Fitting a minibinder to the strand edge of a Streptococcus nuclease

The surface this binder covered was the exposed edge of a beta strand, with a hydrophobic patch beside it and charged and aromatic side chains along its borders. It belonged to a DNA/RNA non-specific endonuclease/pyrophosphatase/phosphodiesterase domain-containing protein from Streptococcus.

The target sequence, possibly one domain of the full protein: MGNWILNHAQRVLIFNLRTAMSQKRESKLTYDPVGWHNYKFFYGDGKKEAWLMSQGHLIGYQFSGLNDEKKNLVPMTNWLNAGTYYGTDNTNQESMLYYENRLDSWLANHPNYYLDYKVTPIYQKDELIPRQIELQYVGIDEKGKLLEIKVGGSKEKVDQYSVTHVVLDNVSANAEINYLDGTAKNTVENKEEKAKKEAEEKAKKEAEEKEAAEKKEIREAGLQW

The starting minibinder, 63 residues long: MRRYVVVGVTEGDDPEGRRVIETSAFAGPNPAELLRRALEAYEEYVAEGRNPFISPDADPVRD

Modelled complex:
Amino acid sequence: MGNWILNHAQRVLIFNLRTAMSQKRESKLTYDPVGWHNYKFFYGDGKKEAWLMSQGHLIGYQFSGLNDEKKNLVPMTNWLNAGTYYGTDNTNQESMLYYENRLDSWLANHPNYYLDYKVTPIYQKDELIPRQIELQYVGIDEKGKLLEIKVGGSKEKVDQYSVTHVVLDNVSANAEINYLDGTAKNTVENKEEKAKKEAEEKAKKEAEEKEAAEKKEIREAGLQW
Amino acid sequence: MRRYVVVGVTEGDDPEGRRVIETSAFAGPNPAELLRRALEAYEEYVAEGRNPFISPDADPVRD
Repeated sequence: MGNWILNHAQRVLIFNLRTAMSQKRESKLTYDPVGWHNYKFFYGDGKKEAWLMSQGHLIGYQFSGLNDEKKNLVPMTNWLNAGTYYGTDNTNQESMLYYENRLDSWLANHPNYYLDYKVTPIYQKDELIPRQIELQYVGIDEKGKLLEIKVGGSKEKVDQYSVTHVVLDNVSANAEINYLDGTAKNTVENKEEKAKKEAEEKAKKEAEEKEAAEKKEIREAGLQW
Repeated sequence: MRRYVVVGVTEGDDPEGRRVIETSAFAGPNPAELLRRALEAYEEYVAEGRNPFISPDADPVRD
């Protein structure tokens, strides 16, 4: 059974039968999720690198006030978590951030209504890293009537109960992720190293061509006497 | 009017880390209503294992 916490920007209620009155909030995370491995990988054109993974909140901190709850954290690529390789891009419909910001805005614009929001990590068999995250959300008016919420984008699918479903992939184009154990490999070559290899190969080829040309000259000189 | 949130976590059975099956938030202006709905969801989860707003997953994901 998990902790039940009632939280709001101006007010926090924390329920835990064993620690209800002494729960701490930390400025940084002190726990690694299961399968946590991180790497600084090159991305895009290979000029810059960024950390591949974030310890992603399933229910965002802006909703829950939970920063360090292990059962609310899973390894997510920064692409899934924040919409880009480095930093944030809240316009990227492939990211959690896109939906979290817009659902927060929906709540702000409907102060008398309710939001029911569920986040489900999807794993294959014994894998430690979820391959996908499913988001489900529905609004509820003052009288308990279900309200369809669409925050935009092509990934939203509404079911027969007015619940909107979104499935996001836990991927990053610059990595091949081993979901079984959480390890990964960079798929983008460092631009500096690539240029260095090309210069070395060019120099090697030019040296081989020079040697071949010198051997040809010697043979032709010998043949003429 | 202020906004309140009840967060629920359903534990997984991963032997070493207890993978999370789902995490949910029910947010709104009336904390008594939030707590009542949270209790209903918990009771339904224990008794039947599913309801439309808090149901787990069990099945393969479809796009």

All structures and binding outcomes here were computed rather than measured.

In the starting model, the binder's second strand ran along the target's edge, with binder T23, A25 and A27 making backbone hydrogen bonds to target V119, Y117 and L115. Around them, binder R3, E11 and E22 formed salt bridges with target D104, K71 and K118. A script chose the mutations, and each mutant was compared with its parent, the best design up to that point.

The first mutant was A25H. Besides pairing with target Y117, the binder's alanine rested against target I59. Should this mutation be made, the prediction ran, recognition of the target would deteriorate. The histidine kept the backbone bond and the I59 contact and added packing against target F63 and Y117, while the binder shifted. More contact did not mean a better fit, perhaps because a bulky, polar ring sat poorly in a hydrophobic space that had suited a methyl group.

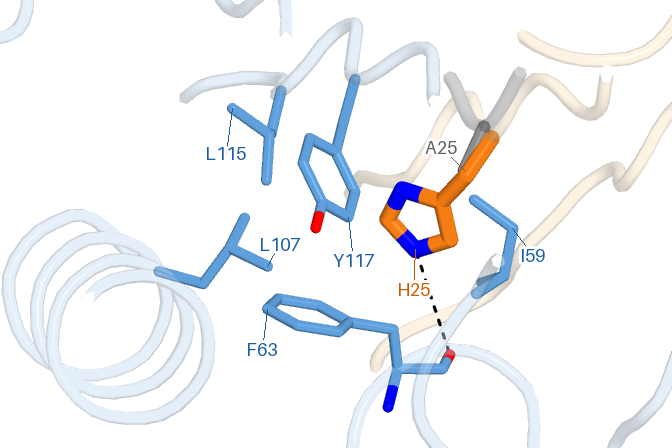
A25H near target I59, F63 and Y117, with the old side chain in gray, the new one in orange and target residues in blue. These views use one predicted model apiece and draw its polar contacts as dashes; the text follows the consensus of the predictions, so the two can differ.

G8M put a side chain on a glycine in the binder's first strand that had no lasting contact with the target. Introduced into this binder, it was a roughly neutral change for predicted binding. The methionine reached target V12 and the pose moved, but a flexible side chain on a small hydrophobic spot apparently offered little net gain. The glycine stayed.

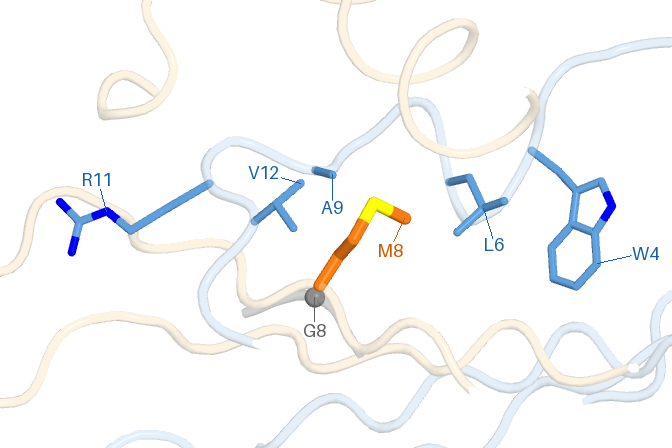
G8M with target residues including A9, R11 and V12.

Y4W/E22I changed a first-strand tyrosine that made no regular target contact, along with the second-strand glutamate that bridged to target K118. On evaluation, the pair gave a far looser predicted binder than the parent. The model could not place it reliably, so there were no new contacts to read. Isoleucine cannot form a salt bridge, and tryptophan might have disturbed the binder's own packing, but the two effects could not be separated.

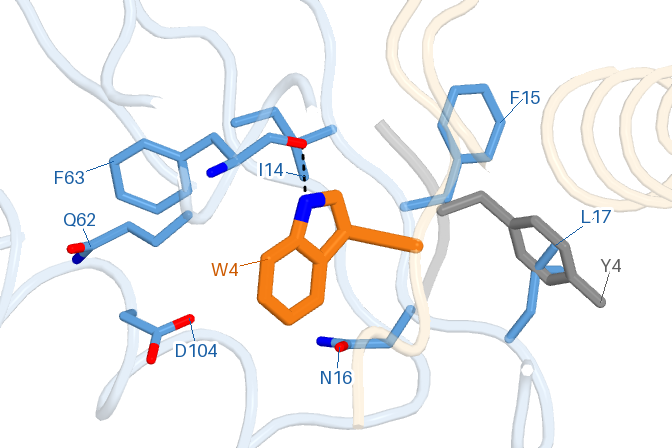
Y4W with target residues including F15, L17 and F63.

Y42E replaced a tyrosine in the binder's helix that had no settled contact with the target. Carrying it, the modelled complex appeared less stable than the parent's. The glutamate found no partner either, though the binder moved and its V7 came to rest on target I59. The contacts did not explain the loss.

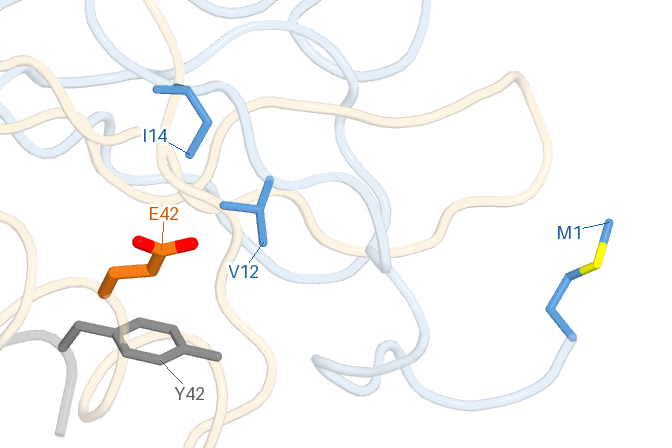
Y42E with target M1, V12 and I14.

R19M/E22D altered two charged residues. Binder R19, in the loop before the second strand, lay against target Y123 and hydrogen-bonded to the backbone of target K125 and E127, while binder E22 paired with target K118. The complex with this mutant was predicted to hold together much less tightly than the parent's, and no dependable pose emerged. Methionine lacks arginine's hydrogen-bond donors, and aspartate keeps glutamate's charge with a shorter reach. Either could have mattered.

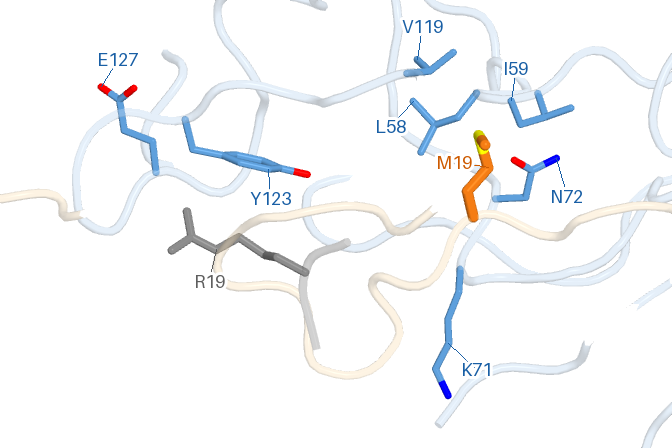
R19M laid onto the earlier design's pose, with target residues including K71, Y123 and E127.

I21L swapped isomers at a second-strand position that only grazed target T120 and P121. From what the model said, it likely had little effect on binding. The pose shifted, but leucine brushed the same residues just as lightly, which suggested that the target was indifferent to where this side chain branched. The mutation was not kept.

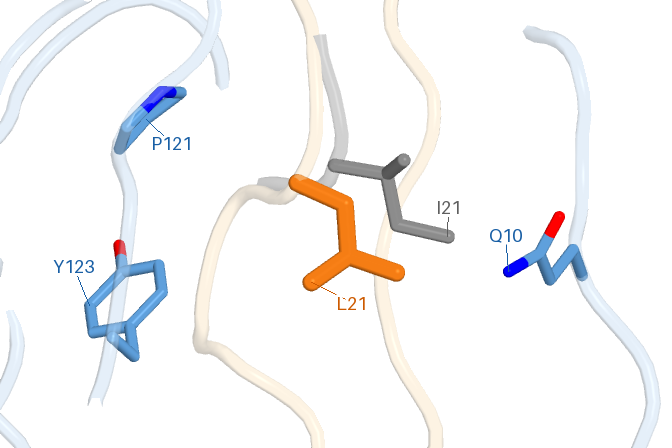
I21L with target Q10, P121 and Y123.

A25K returned to the binder alanine that sat on target I59 and paired with target Y117. Were lysine put there, recognition of the target would be expected to worsen. The mutant's placement was uncertain. Taken with the histidine result, this suggested that the site had little tolerance for large polar side chains, though size and polarity could not be told apart.

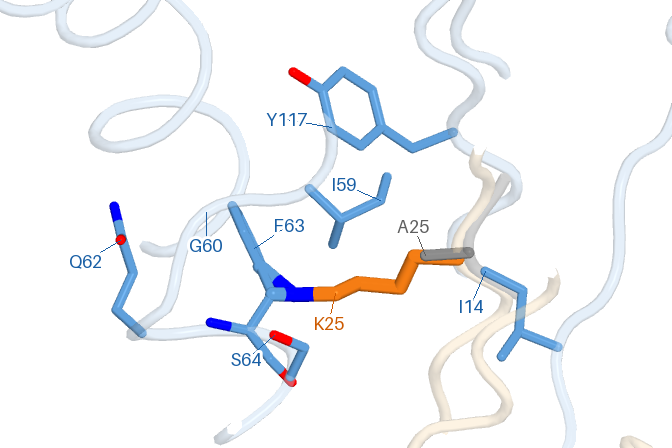
A25K with target residues including I59, F63 and Y117.

R19A/E22K again changed the binder arginine on target Y123 and the glutamate facing target K118. In this binder, the pair was a large setback for predicted binding and left no trustworthy pose. Alanine removed most of the loop side chain, and lysine would have set a positive charge opposite another. Both were plausible causes, and the starting design remained the parent.

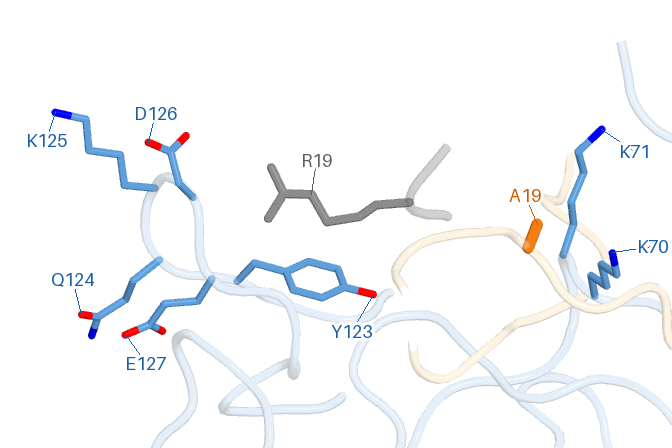
R19A laid onto the earlier design's pose, with target residues including Y123, K125 and E127.

A27L enlarged an alanine near the end of the binder's second strand, which touched target L107 and paired with the backbone of target L115. Put to the test, it yielded a tighter predicted binder than the parent. Leucine kept the backbone bond and nestled among target F63, L107 and L115, and as the pose adjusted, binder V5 met target A20. The leucine probably filled a hydrophobic hollow that alanine had left partly empty. This mutant became the parent.

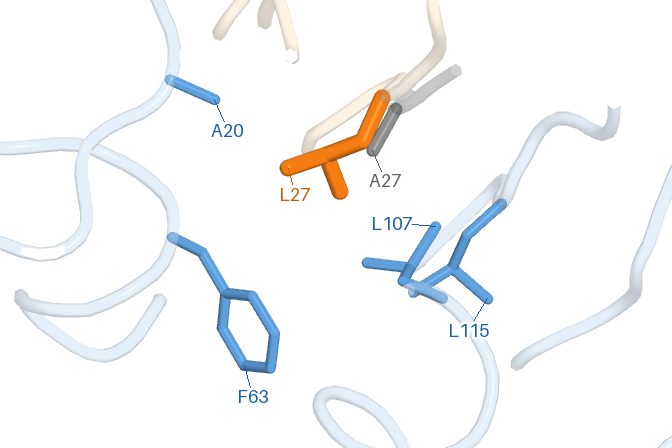
A27L with target A20, F63, L107 and L115.

R18I/E44T combined changes to a binder loop arginine that skimmed target Y123 and a helix glutamate with no consistent target contact. With both in place, the computed complex appeared far less stable than the parent's, and its arrangement was unclear. Such sparse contacts did not account for the drop. One possibility was that the new beta-branched residues unsettled the binder's own loop or helix.

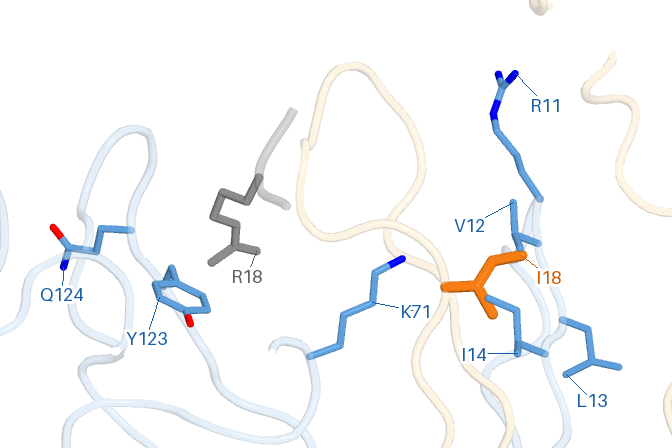
R18I laid onto the earlier design's pose, with target residues including K71, Y123 and Q124.

R19Y/E33D changed two binder residues that leaned on target tyrosines, R19 on Y123 and the helix residue E33 on Y114. The target and this mutant were predicted to bind much less tightly than target and parent. No convincing pose was found. Tyrosine removed the loop residue's charge, while aspartate is shorter than glutamate and less at home in a helix, so this mutant alone could not assign the blame.

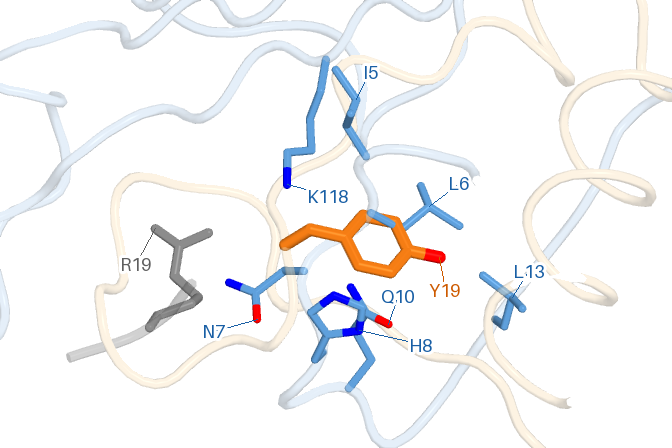
R19Y laid onto the earlier design's pose, with target residues including Q10, L13 and K118.

D59V removed a charge from a loop near the binder's C-terminus, where the aspartate had no persistent target contact. Going by the model, it likely left binding about where it was. The pose moved, but valine did not engage the target either, which fitted the flat result. The parent was unchanged.

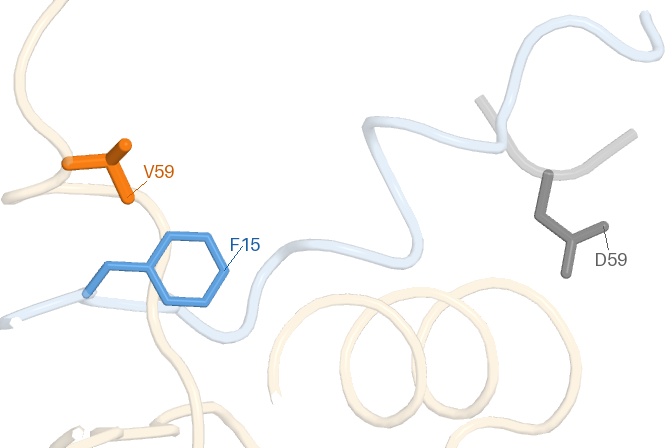
D59V with target F15, the old binder laid onto the new pose.

R19Y then came by itself, replacing the binder arginine that lay on target Y123. Should this single mutation be made, predicted recognition of the target would deteriorate sharply. The model could not settle on a pose. R19Y was therefore enough for a large loss without E33D. The mutants carrying methionine or alanine here had also fared badly, though each had a second mutation. Arginine's mix of reach, charge and hydrogen bonding may have been what anchored this loop.

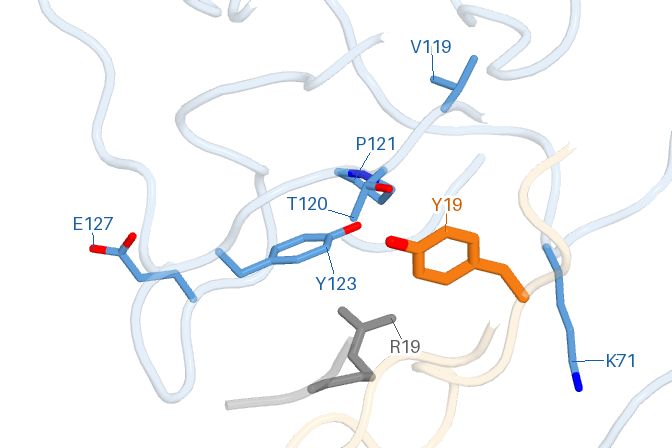
R19Y laid onto the earlier design's pose, with target residues including P121, Y123 and E127.

S24R lengthened a serine in the middle of the binder's second strand that touched target K118. Introduced into the parent, it was an improvement for predicted binding. The arginine still lay against K118 and now formed a salt bridge with target D116. The binder shifted, giving up the contact between its V5 and target A20 and the hydrogen bond from its T23 to the backbone of target K71. The new charge pair seemingly outweighed those losses, and S24R was carried forward with A27L.

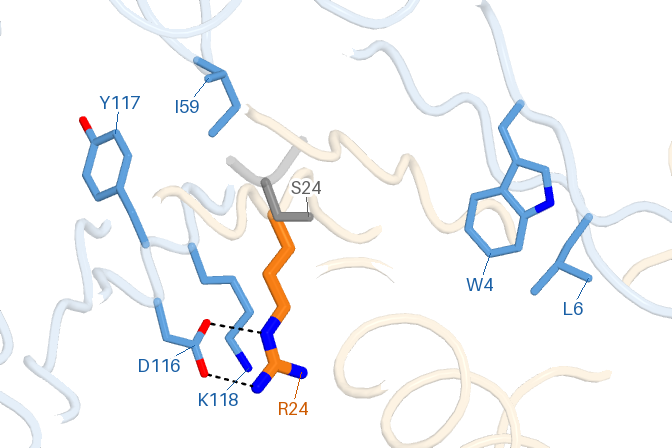
S24R with target residues including D116, Y117 and K118.

V5S changed a valine in the binder's first strand that made only glancing contact with target N16, L17, F63 and S64. Once evaluated, it gave about as tight a predicted binder as the parent. In a shifted pose, serine hydrogen-bonded to the backbone of target F63. That bond may simply have repaid the cost of taking a hydroxyl out of water. The valine was retained.

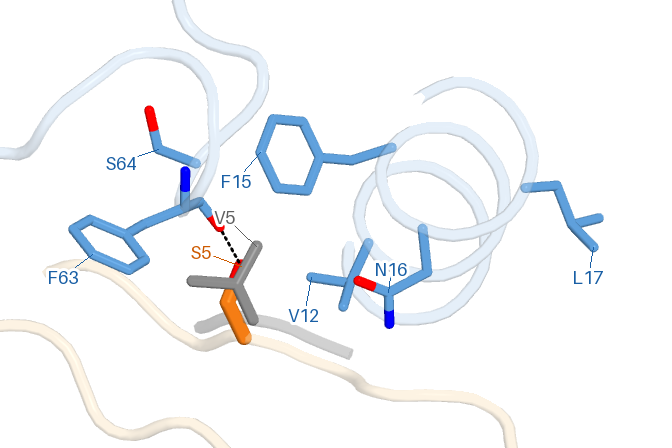
V5S with target residues including N16, L17, F63 and S64.

G28I/A38T enlarged two small binder residues. G28, at the end of the second strand, lightly touched target Y113 and Y114, and A38, in the helix, rested on target W4. Carrying both mutations, the modelled complex appeared much less stable than the parent's, with no reliable pose to inspect. Isoleucine might have crowded the end of the strand, or threonine might have strained the helix, but neither was tried alone.

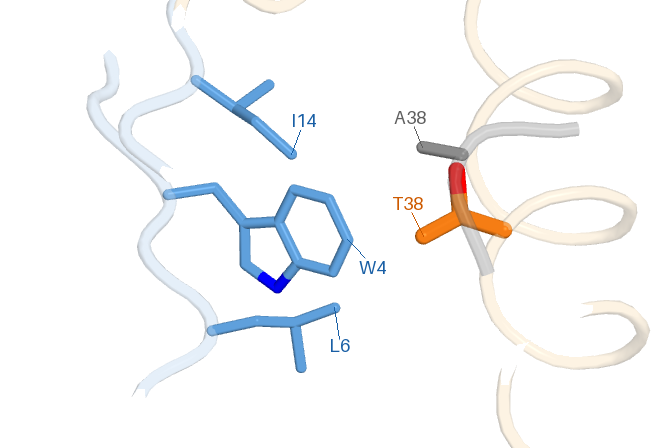
A38T laid onto the earlier design's pose, with target W4, L6 and I14.

T23V/D59V introduced two valines. Binder T23 sat against target L58 and I59 and paired with the backbone of target V119, while binder D59 still had no regular partner on the target. The complex with this mutant was predicted to bind more tightly than the parent's, and both mutations were kept. The pose shifted, with V23 making the same contacts as the threonine and V59 remaining unengaged. Valine has threonine's shape with a methyl in place of the hydroxyl, which plausibly suited those hydrophobic neighbors. Since D59V had been neutral in an earlier parent, T23V was the likelier contributor, though it was never tested by itself.

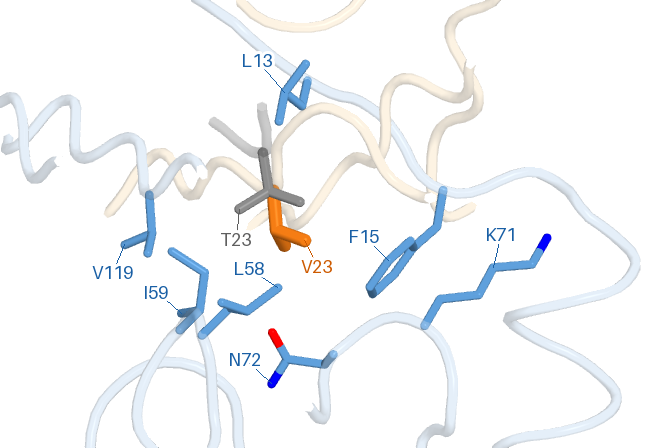
T23V with target residues including L58, I59 and V119.

The best design overall carried T23V/S24R/A27L/D59V. It was predicted to bind far better than the starting design, and its interface was modelled with confidence.

Its sequence: MRRYVVVGVTEGDDPEGRRVIEVRAFLGPNPAELLRRALEAYEEYVAEGRNPFISPDAVPVRD

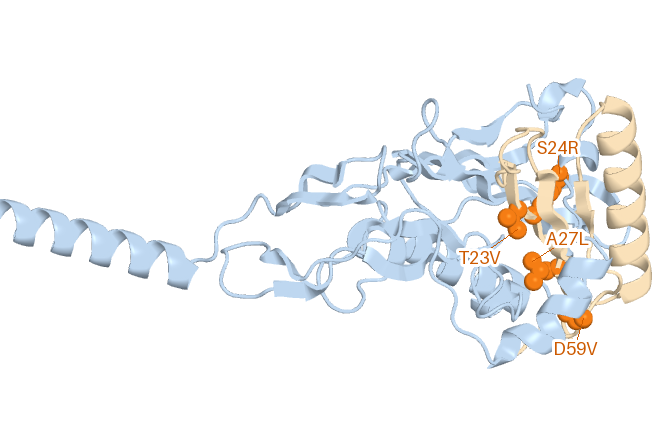
The whole final complex, with the target in pale blue, the binder in pale orange and the side chains that differ from the start as orange spheres.

What the predictions favored against this target was a strand paired to its exposed edge through binder positions 23, 25 and 27, with each side chain matched to the surface beneath it. That meant a leucine at 27 for the hollow formed by target F63, L107 and L115, probably a compact nonpolar residue at 23 against target L58 and I59, and a small one at 25, where alanine beat both histidine and lysine. On the strand's other face they favored complementary charges, with arginine at 24 for target D116 and, less certainly, glutamate at 22 for target K118, since E22 was only ever changed alongside another residue. In the preceding loop they favored arginine at 19 against target Y123.

The predictions argued against replacing that arginine, putting large polar residues at 25, or assuming that a binder residue without target contacts, such as Y42, was free to change. Extra contacts from first-strand positions 5 and 8 brought no clear benefit. Every predicted gain included a side chain better matched to the target on the second strand, with its backbone pairing left intact.